Client: The target is a bacterial antibiotic biosynthesis monooxygenase.

Target sequence: MSGKLVVRMAELEIDPDQLEAYRALLAEEIEASVTLEDGVLSLHVVSIKDSPHKIRILEVYASSKAYEVHLRTPHFLKYKSGTAGMVTSLTLVDVEPVMMRAKP

Starting minibinder: SKKKYPRVFIDPWREIKGMSEEEALEYIEALVKALIDNMNGGEKFAITFEDEDGNVLARIELDKNNVEEALAQARAAIEKIYALQ

Predicted complex (target, then binder):
């Protein structure tokens, strides 16, 4: 069954001393992923109010294969390797989409 | 407390969920190479496979001067992780 969405909530904590550097690498990765990969449908990044080191990312991929391809792209590998030592906690939560609507 | 030791950690039950063993190995080998390409001589890095509770399930020690040893560790780590499933 190809085509089933992969939806994931990434919950990250970032070393506060490296937060600005982390966000720069993340911004570059997000832009590249959305523009270069048809299988990356959306990436929405927020931080917890008043806790900028607590990052939440809602990730939507077109399929399991799209997710696997994404992990091997140069831009993802640059982000993952470049942020080594900056990420103090990462939890990936599988979620079930209940409602996902956005204006065109 | 220990000096900051750069590591990349992976939760194998989530980050590589749904990949075949071969697909996971390809990803981890690419990550090993990317990390080593960015290392300076003398730097220490590791890739650790950790569960939600922080238990280290497997570890890959990176060596700027011996990429083949790091890749061998990657294969061993992936085999160990997939044996746990």
């Amino acid at each position: 069954m190809s085509g089933k969405l992969v939806v994931r909530m990434a919950e990250l904590e970032i070393d506060p001393d490296q937060l600005e550097a982390y966000r720069a690498l993340l911004a570059e990765e997000i832009e590249a992923s959305v523009t270069l990969e048809d299988g990356v449908l959306s990436l929405h990044v927020v931080s917890i109010k008043d806790s900028p080191h607590k990052i939440r990312i809602l990730e939507v991929y077109a399929s399991s294969k799209a997710y696997e391809v994404h992990l091997r792209t140069p831009h993802f590998l640059k982000y993952k390797s470049g942020t080594a030592g900056m990420v103090t906690s990462l939890t990936l939560v599988d979620v079930e989409p209940v409602m996902m609507r956005a204006k065109p | 407390s220990k000096k900051k030791y750069p590591r990349v950690f992976i939760d194998p039950w989530r980050e590589i969920k749904g990949m075949s063993e071969e697909e996971a190995l390809e990803y981890i080998e690419a990550l090993v190479k990317a990390l080593i390409d960015n290392m300076n001589g003398g730097e220490k890095f590791a890739i650790t496979f950790e569960d939600e509770d922080g238990n280290v399930l497997a570890r890959i020690e990176l060596d700027k001067n011996n990429v083949e040893e790091a890749l061998a560790q990657a294969r061993a780590a992936i085999e160990k992780i997939y044996a746990l499933q």

Consultant: All structures and binding effects here are computed predictions, not experimental findings.

Client: Take tyrosine in place of both Lys4 and Arg7, and lysine in place of Gly18. These binder loop residues only graze the target, the first two around Gly85 and the third at Glu68. Would I regret ordering that?

Consultant: Probably; predicted binding gets far worse. No reliable bound arrangement emerges, and such faint original contacts don't explain why.

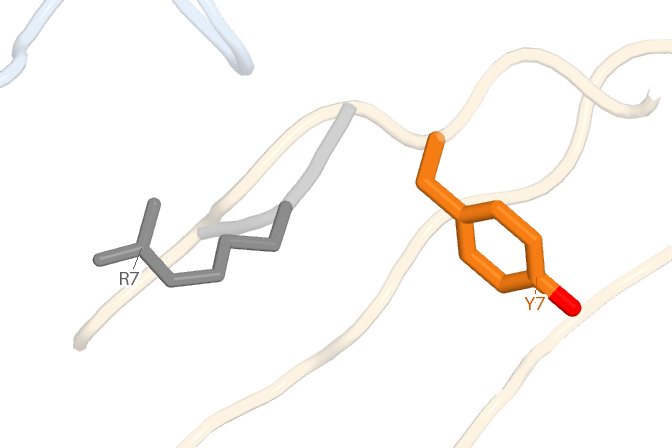
Tyrosine (orange) in place of Arg7 (gray), overlaid on the earlier pose, with no target residue (otherwise blue) close enough to draw. The close-ups each come from a single predicted structure, whose polar contacts are dashed; the discussion ignores those that don't recur across predictions.

Client: Assume isoleucine in place of Tyr27, which rests against the target's Leu71 and Phe76 from the binder's first helix. Is binding predicted to drop?

Consultant: Yes, sharply, and the binder has no dependable placement. A short, branched side chain probably cannot cover that hydrophobic patch as the ring does.

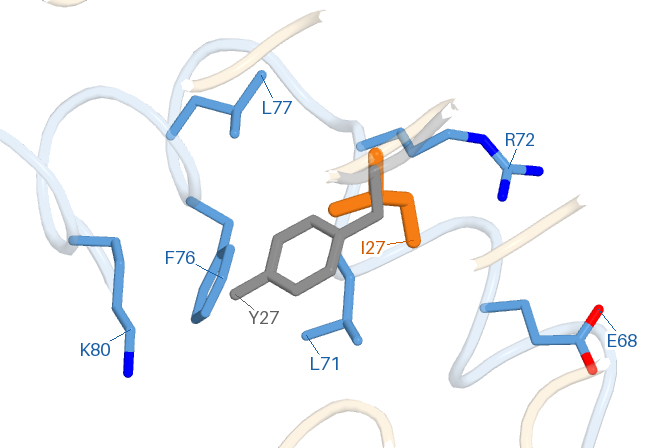
Isoleucine in place of Tyr27, overlaid on the earlier pose near target Leu71, Phe76 and Leu77.

Client: Further along that helix, glutamine in place of Leu35, which touches the target's Ser81: good idea or bad idea?

Consultant: Good idea; predicted affinity rises, making this the incumbent, the best design so far and the base for further mutations. Gln35 still touches that serine, and binder Phe9 gains a backbone hydrogen bond to target Lys80. An amide may suit the polar serine better than a hydrocarbon does.

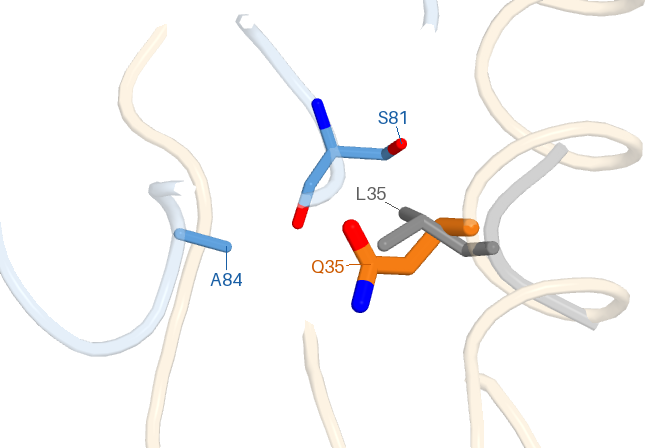
Glutamine in place of Leu35, beside target Ser81 and Ala84.

Client: The binder's loop residue Arg14 hydrogen-bonds with target Arg8 and Leu92 and forms a salt bridge with Asp94. Could methionine in its place give a tighter hold?

Consultant: No, the modelled hold is looser. Methionine lies against target Leu92, Val93 and Asp94 without those polar bonds, and binder Phe9 leaves target Val87. This strand seems to want more than hydrophobic contact.

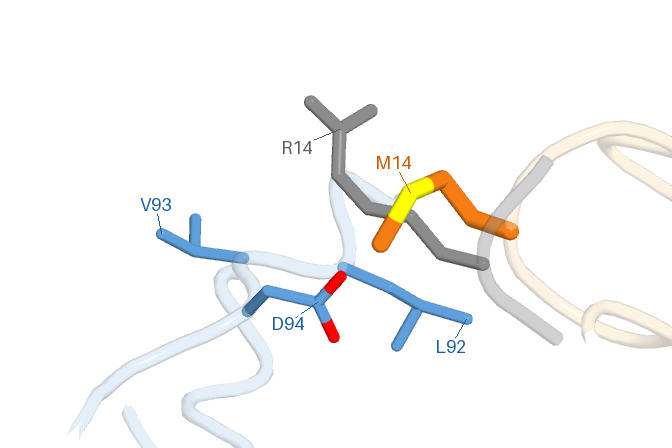
Methionine in place of Arg14, with target Leu92, Val93 and Asp94.

Client: Suppose we put glutamine in place of Arg14, serine in place of Glu23 and valine in place of Ile81. Arg14 holds that strand, Glu23 in the first helix sits near target Glu68, and Ile81 in the second has no steady contact. What happens?

Consultant: Binding is expected to improve, and all three carry forward. Gln14 keeps only packing against target Leu92, Val81 stays out of contact, and Ser23 hydrogen-bonds to target Glu68. Relieving repulsion between two glutamates plausibly helps, though no mutation is isolated.

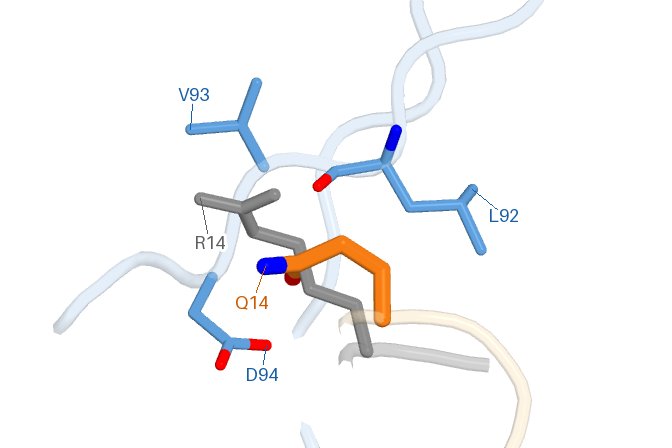
Glutamine in place of Arg14, with target Leu92, Val93 and Asp94.

Client: Consider glutamate in place of both Gln14 and Ser23, the partners of target Leu92 and Glu68. Is that variant stronger or weaker than the incumbent?

Consultant: Far weaker in the predictions, with no convincing complex. Acids near the target's Asp94 and Glu68 could both be repelled, but their effects can't be separated.

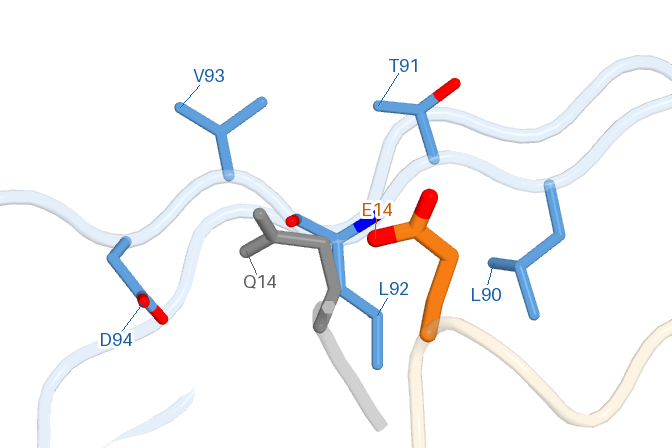
Glutamate in place of Gln14, along target Leu90 through Asp94.

Client: Would I regret ordering arginine in place of Met19, a loop residue leaning on target Glu68?

Consultant: Probably; computed binding is much worse, and the binder finds no settled position. Despite the nearby acid, this spot may need a nonpolar side chain more than an opposite charge.

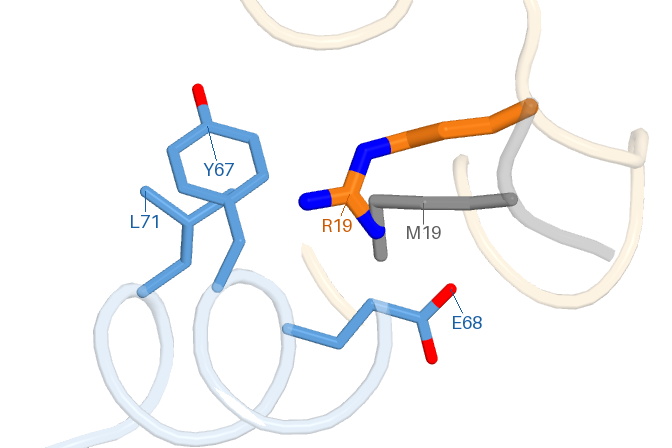
Arginine in place of Met19, near target Tyr67, Glu68 and Leu71.

Client: Assume methionine in place of Phe45, a loop residue touching target Ala84. Is binding predicted to drop?

Consultant: No, it's predicted to stay level, and the incumbent keeps phenylalanine. Met45 makes no lasting contact, suggesting that this one contributes little.

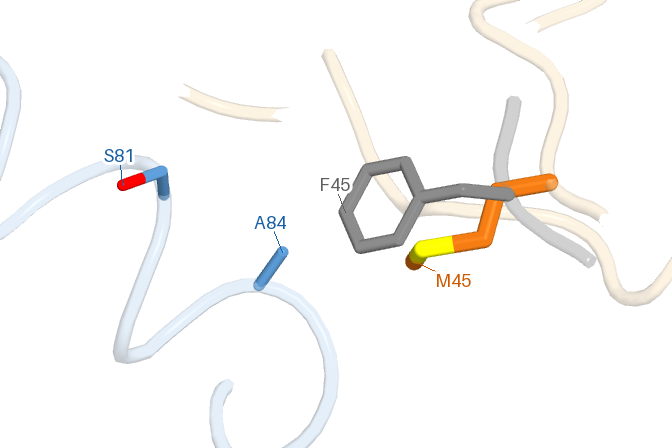
Methionine in place of Phe45, near target Ser81 and Ala84.

Client: Tyrosine in place of Val8, another loop residue against target Ala84: good idea or bad?

Consultant: Good; predicted affinity rises, and this becomes the incumbent. Tyr8 itself has no steady contact, but the binder shifts. Its Tyr5 meets target Thr88 and its Ile10 meets target Ala84, while its Lys17 loses a salt bridge to target Asp94. The benefit looks indirect.

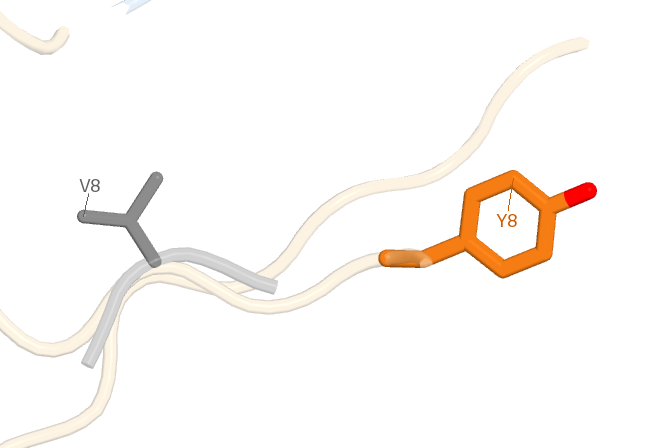
Tyrosine in place of Val8, with the old binder overlaid on the new pose and no target residue nearby.

Client: Take glutamate in place of Lys3, phenylalanine in place of Lys17 and valine in place of Leu31. In the loop, Lys3's backbone bonds to target Ser89 and Lys17 grazes target Arg8; helical Leu31 presses on target Leu77 and Lys80. Could that tighten the hold?

Consultant: No, the modelled hold is far looser. The binder shifts, Glu3 loses contact, Phe17 only brushes target Asp94, and Val31 hardly reaches target Leu77. The recently gained Tyr5 and Ile10 contacts also go. Lost reach at position 31 is one plausible cause.

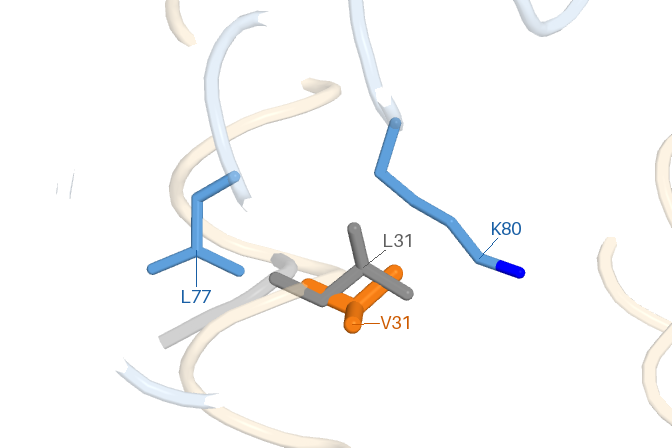
Valine in place of Leu31, facing target Leu77 and Lys80.

Client: Suppose we put asparagine in place of Met19, which now touches target Glu68 and Leu71. What happens to binding?

Consultant: It's predicted to weaken greatly, leaving no trustworthy bound structure. With both long and short polar replacements faring poorly, methionine's flexible, hydrophobic chain is probably what fits.

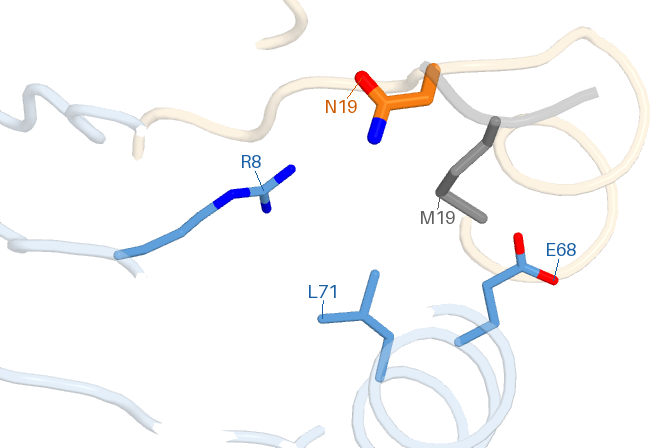
Asparagine in place of Met19, overlaid on the earlier pose near target Arg8, Glu68 and Leu71.

Client: Consider asparagine in place of Asp11, leucine in place of Ala30 and isoleucine in place of Val32. Only Ala30, in the first helix, steadily touches the target, at Leu77. Stronger or weaker?

Consultant: Neither; it's predicted to be on par, so the incumbent stays. Leu30 reaches target Arg72 as well as Leu77, while the other two make no steady contact. Gains may be offset by losses, such as binder Tyr27 leaving target Leu77.

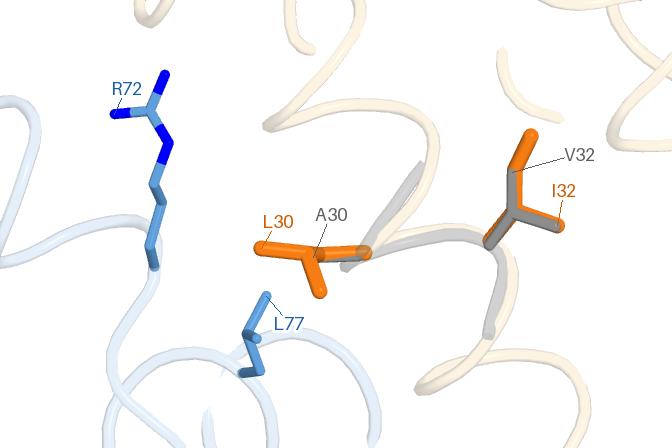
Leucine in place of Ala30 and isoleucine in place of Val32, with target Arg72 and Leu77.

Client: Would I regret alanine in place of Arg7, serine in place of Ala30 and glutamate in place of Gln35? Arg7 skims the target around Asp15 and Gly85; the others touch its Leu77 and Ser81, respectively.

Consultant: Probably; predicted binding falls steeply, with no reliable placement. A hydroxyl against leucine or the more negative charge might be responsible, but the causes are entangled.

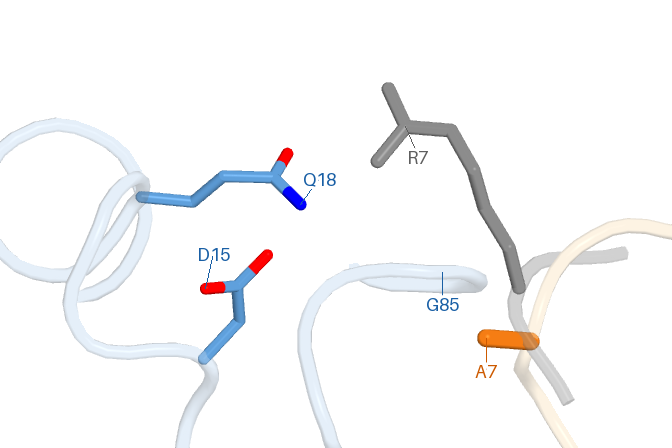
Alanine in place of Arg7, overlaid on the earlier pose near target Asp15, Gln18 and Gly85.

Client: Assume tryptophan in place of Glu26, which forms a salt bridge from the first helix to target Arg72. Is binding predicted to drop?

Consultant: Yes, it's predicted to drop. The ring lies against that arginine, and binder Lys17 regains its salt bridge while binder Tyr5 loses packing on target Thr88. Aromatic contact apparently doesn't replace the charge pair.

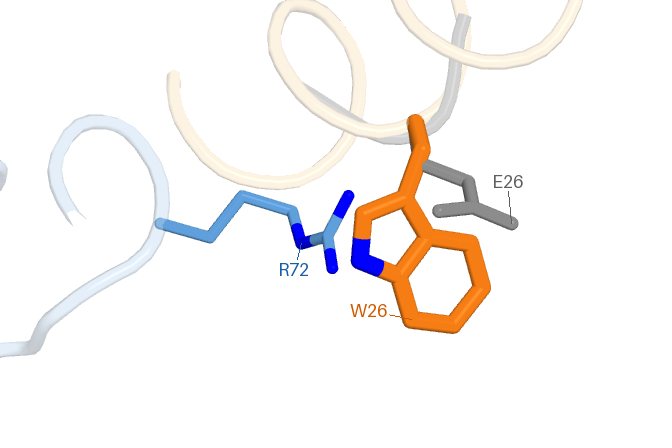
Tryptophan in place of Glu26, beside target Arg72.

Client: Take leucine in place of Tyr5, tyrosine in place of Glu26 and leucine in place of Asn38. Tyr5 lies on target Thr88 and Ser89, Glu26 pairs with target Arg72, and helical Asn38 grazes target Ser81 and Gly82. Good idea or bad?

Consultant: Bad; computed binding drops. Leu5 loses contact, Tyr26 rests on target Arg72, and Leu38 meets target Ser81. The missing salt bridge is again a reasonable suspect, though it isn't isolated here.

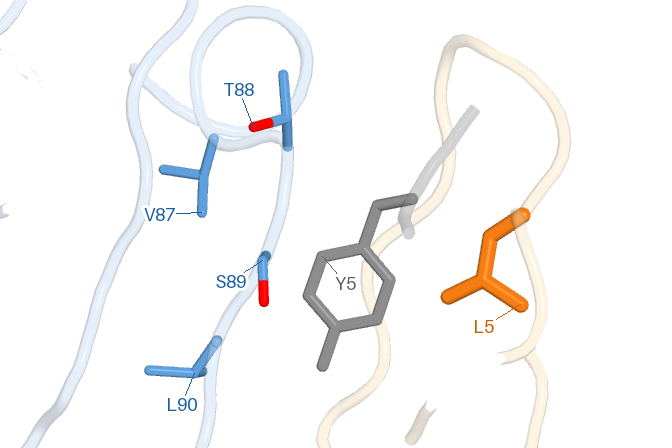
Leucine in place of Tyr5, along target Val87 through Leu90.

Client: Could alanine in place of Leu31, which sits against target Leu77 and Lys80, give a tighter hold?

Consultant: No, a far looser one is predicted. Ala31 scarcely reaches target Leu77, binder Tyr27 and Ala30 both lose it, and Tyr27 also leaves target Phe76. As the valine variant suggests too, leucine's bulk probably supports this whole cluster.

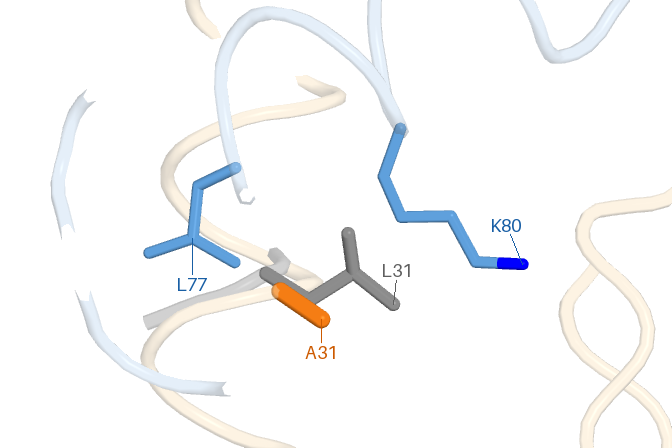
Alanine in place of Leu31, facing target Leu77 and Lys80.

Client: Suppose we put glutamine in place of Tyr5, which shares a backbone hydrogen bond with target Thr88 besides packing there. What happens?

Consultant: Little change in binding is expected, and the incumbent stays. Gln5 has no persistent contact, so that attachment seems dispensable. This also makes position 5 a less likely culprit in the Leu5 variant.

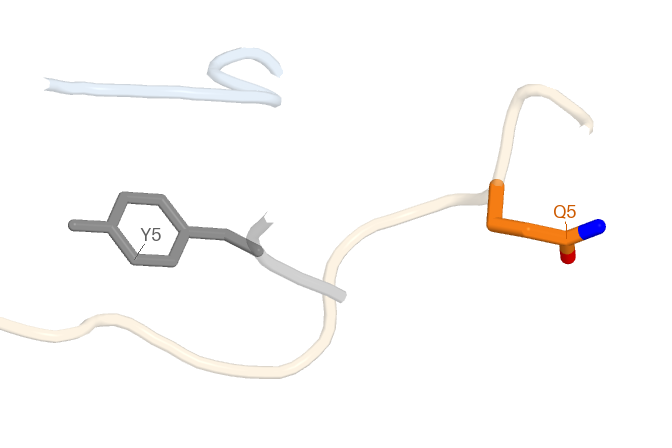
Glutamine in place of Tyr5, with the old binder overlaid on the new pose and no target residue nearby.

Client: Consider threonine in place of Tyr8, which has no steady contact, and leucine in place of Ala30, which touches target Leu77. Stronger or weaker than the incumbent?

Consultant: Stronger, by prediction, and both carry forward. Thr8 stays out of contact, while Leu30 spans target Arg72 and Leu77. Binder Asn38 settles against target Ser81, and binder Met19 leaves target Leu71. Leucine's reach may help, but it brings no net gain alongside Asn11 and Ile32, so it can't take sole credit.

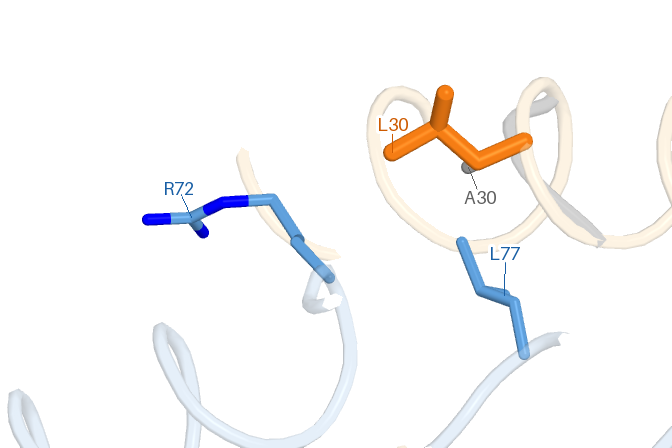
Leucine in place of Ala30, with target Arg72 and Leu77.

Client: Would I regret ordering glutamate in place of Gly41, a loop residue without steady target contact?

Consultant: Not really; predicted binding is about unchanged, and the incumbent stays. Binder Met19 regains target Leu71, but Glu41 finds no partner, which probably explains why its charge is tolerated.

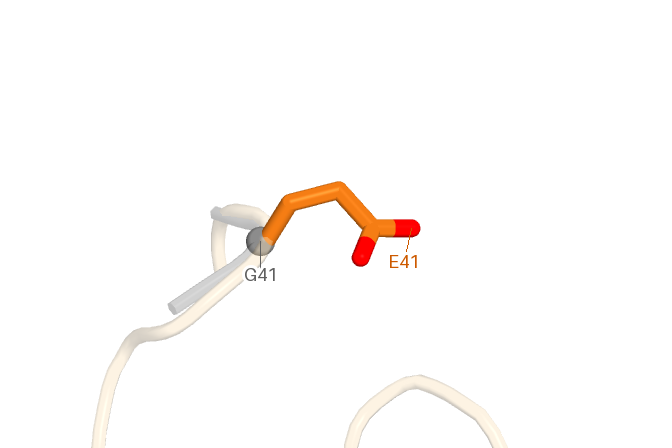
Glutamate in place of Gly41, with no target residue close enough to draw.

Client: Which design comes out best overall?

Consultant: This one: SKKKYPRTFIDPWQEIKGMSEESALEYIELLVKAQIDNMNGGEKFAITFEDEDGNVLARIELDKNNVEEALAQARAAIEKVYALQ

It differs from the start at Thr8, Gln14, Ser23, Leu30, Gln35 and Val81. It is predicted to bind far better, with a confidently modelled interface.

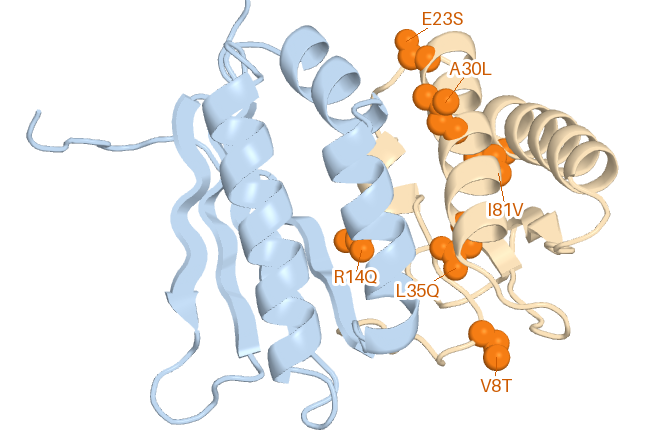
The final complex, with the target pale blue, the binder pale orange and side chains that differ from the start as orange spheres.

Client: What does this target want from a binder?

Consultant: The predictions favor a hydrophobic cluster over the target's helical Leu71, Phe76 and Leu77. On the binder, that means an aromatic ring at 27, leucine's bulk at 31 and methionine at 19, with leucine at 30 a possible extension.

Around it, they favor matched polar partners: glutamate at 26 for target Arg72, serine at 23 for target Glu68, and glutamine at 35 for target Ser81. Position 14 appears to suit a hydrogen-bond donor, and the final Gln14 bonds to the backbone of target Leu90 and Leu92. Binder Glu15 pairs with target Lys80, though no variant tests it.

They disfavor shrinking 27 or 31, putting polar residues at 19, and trading the polar bonds at 14 or 26 for packing alone. Acids at 14 and 23 together also fare poorly. Binder positions 5, 41 and 45 look more forgiving, while position 8 suggests that a residue with no steady contact can still affect how the binder sits.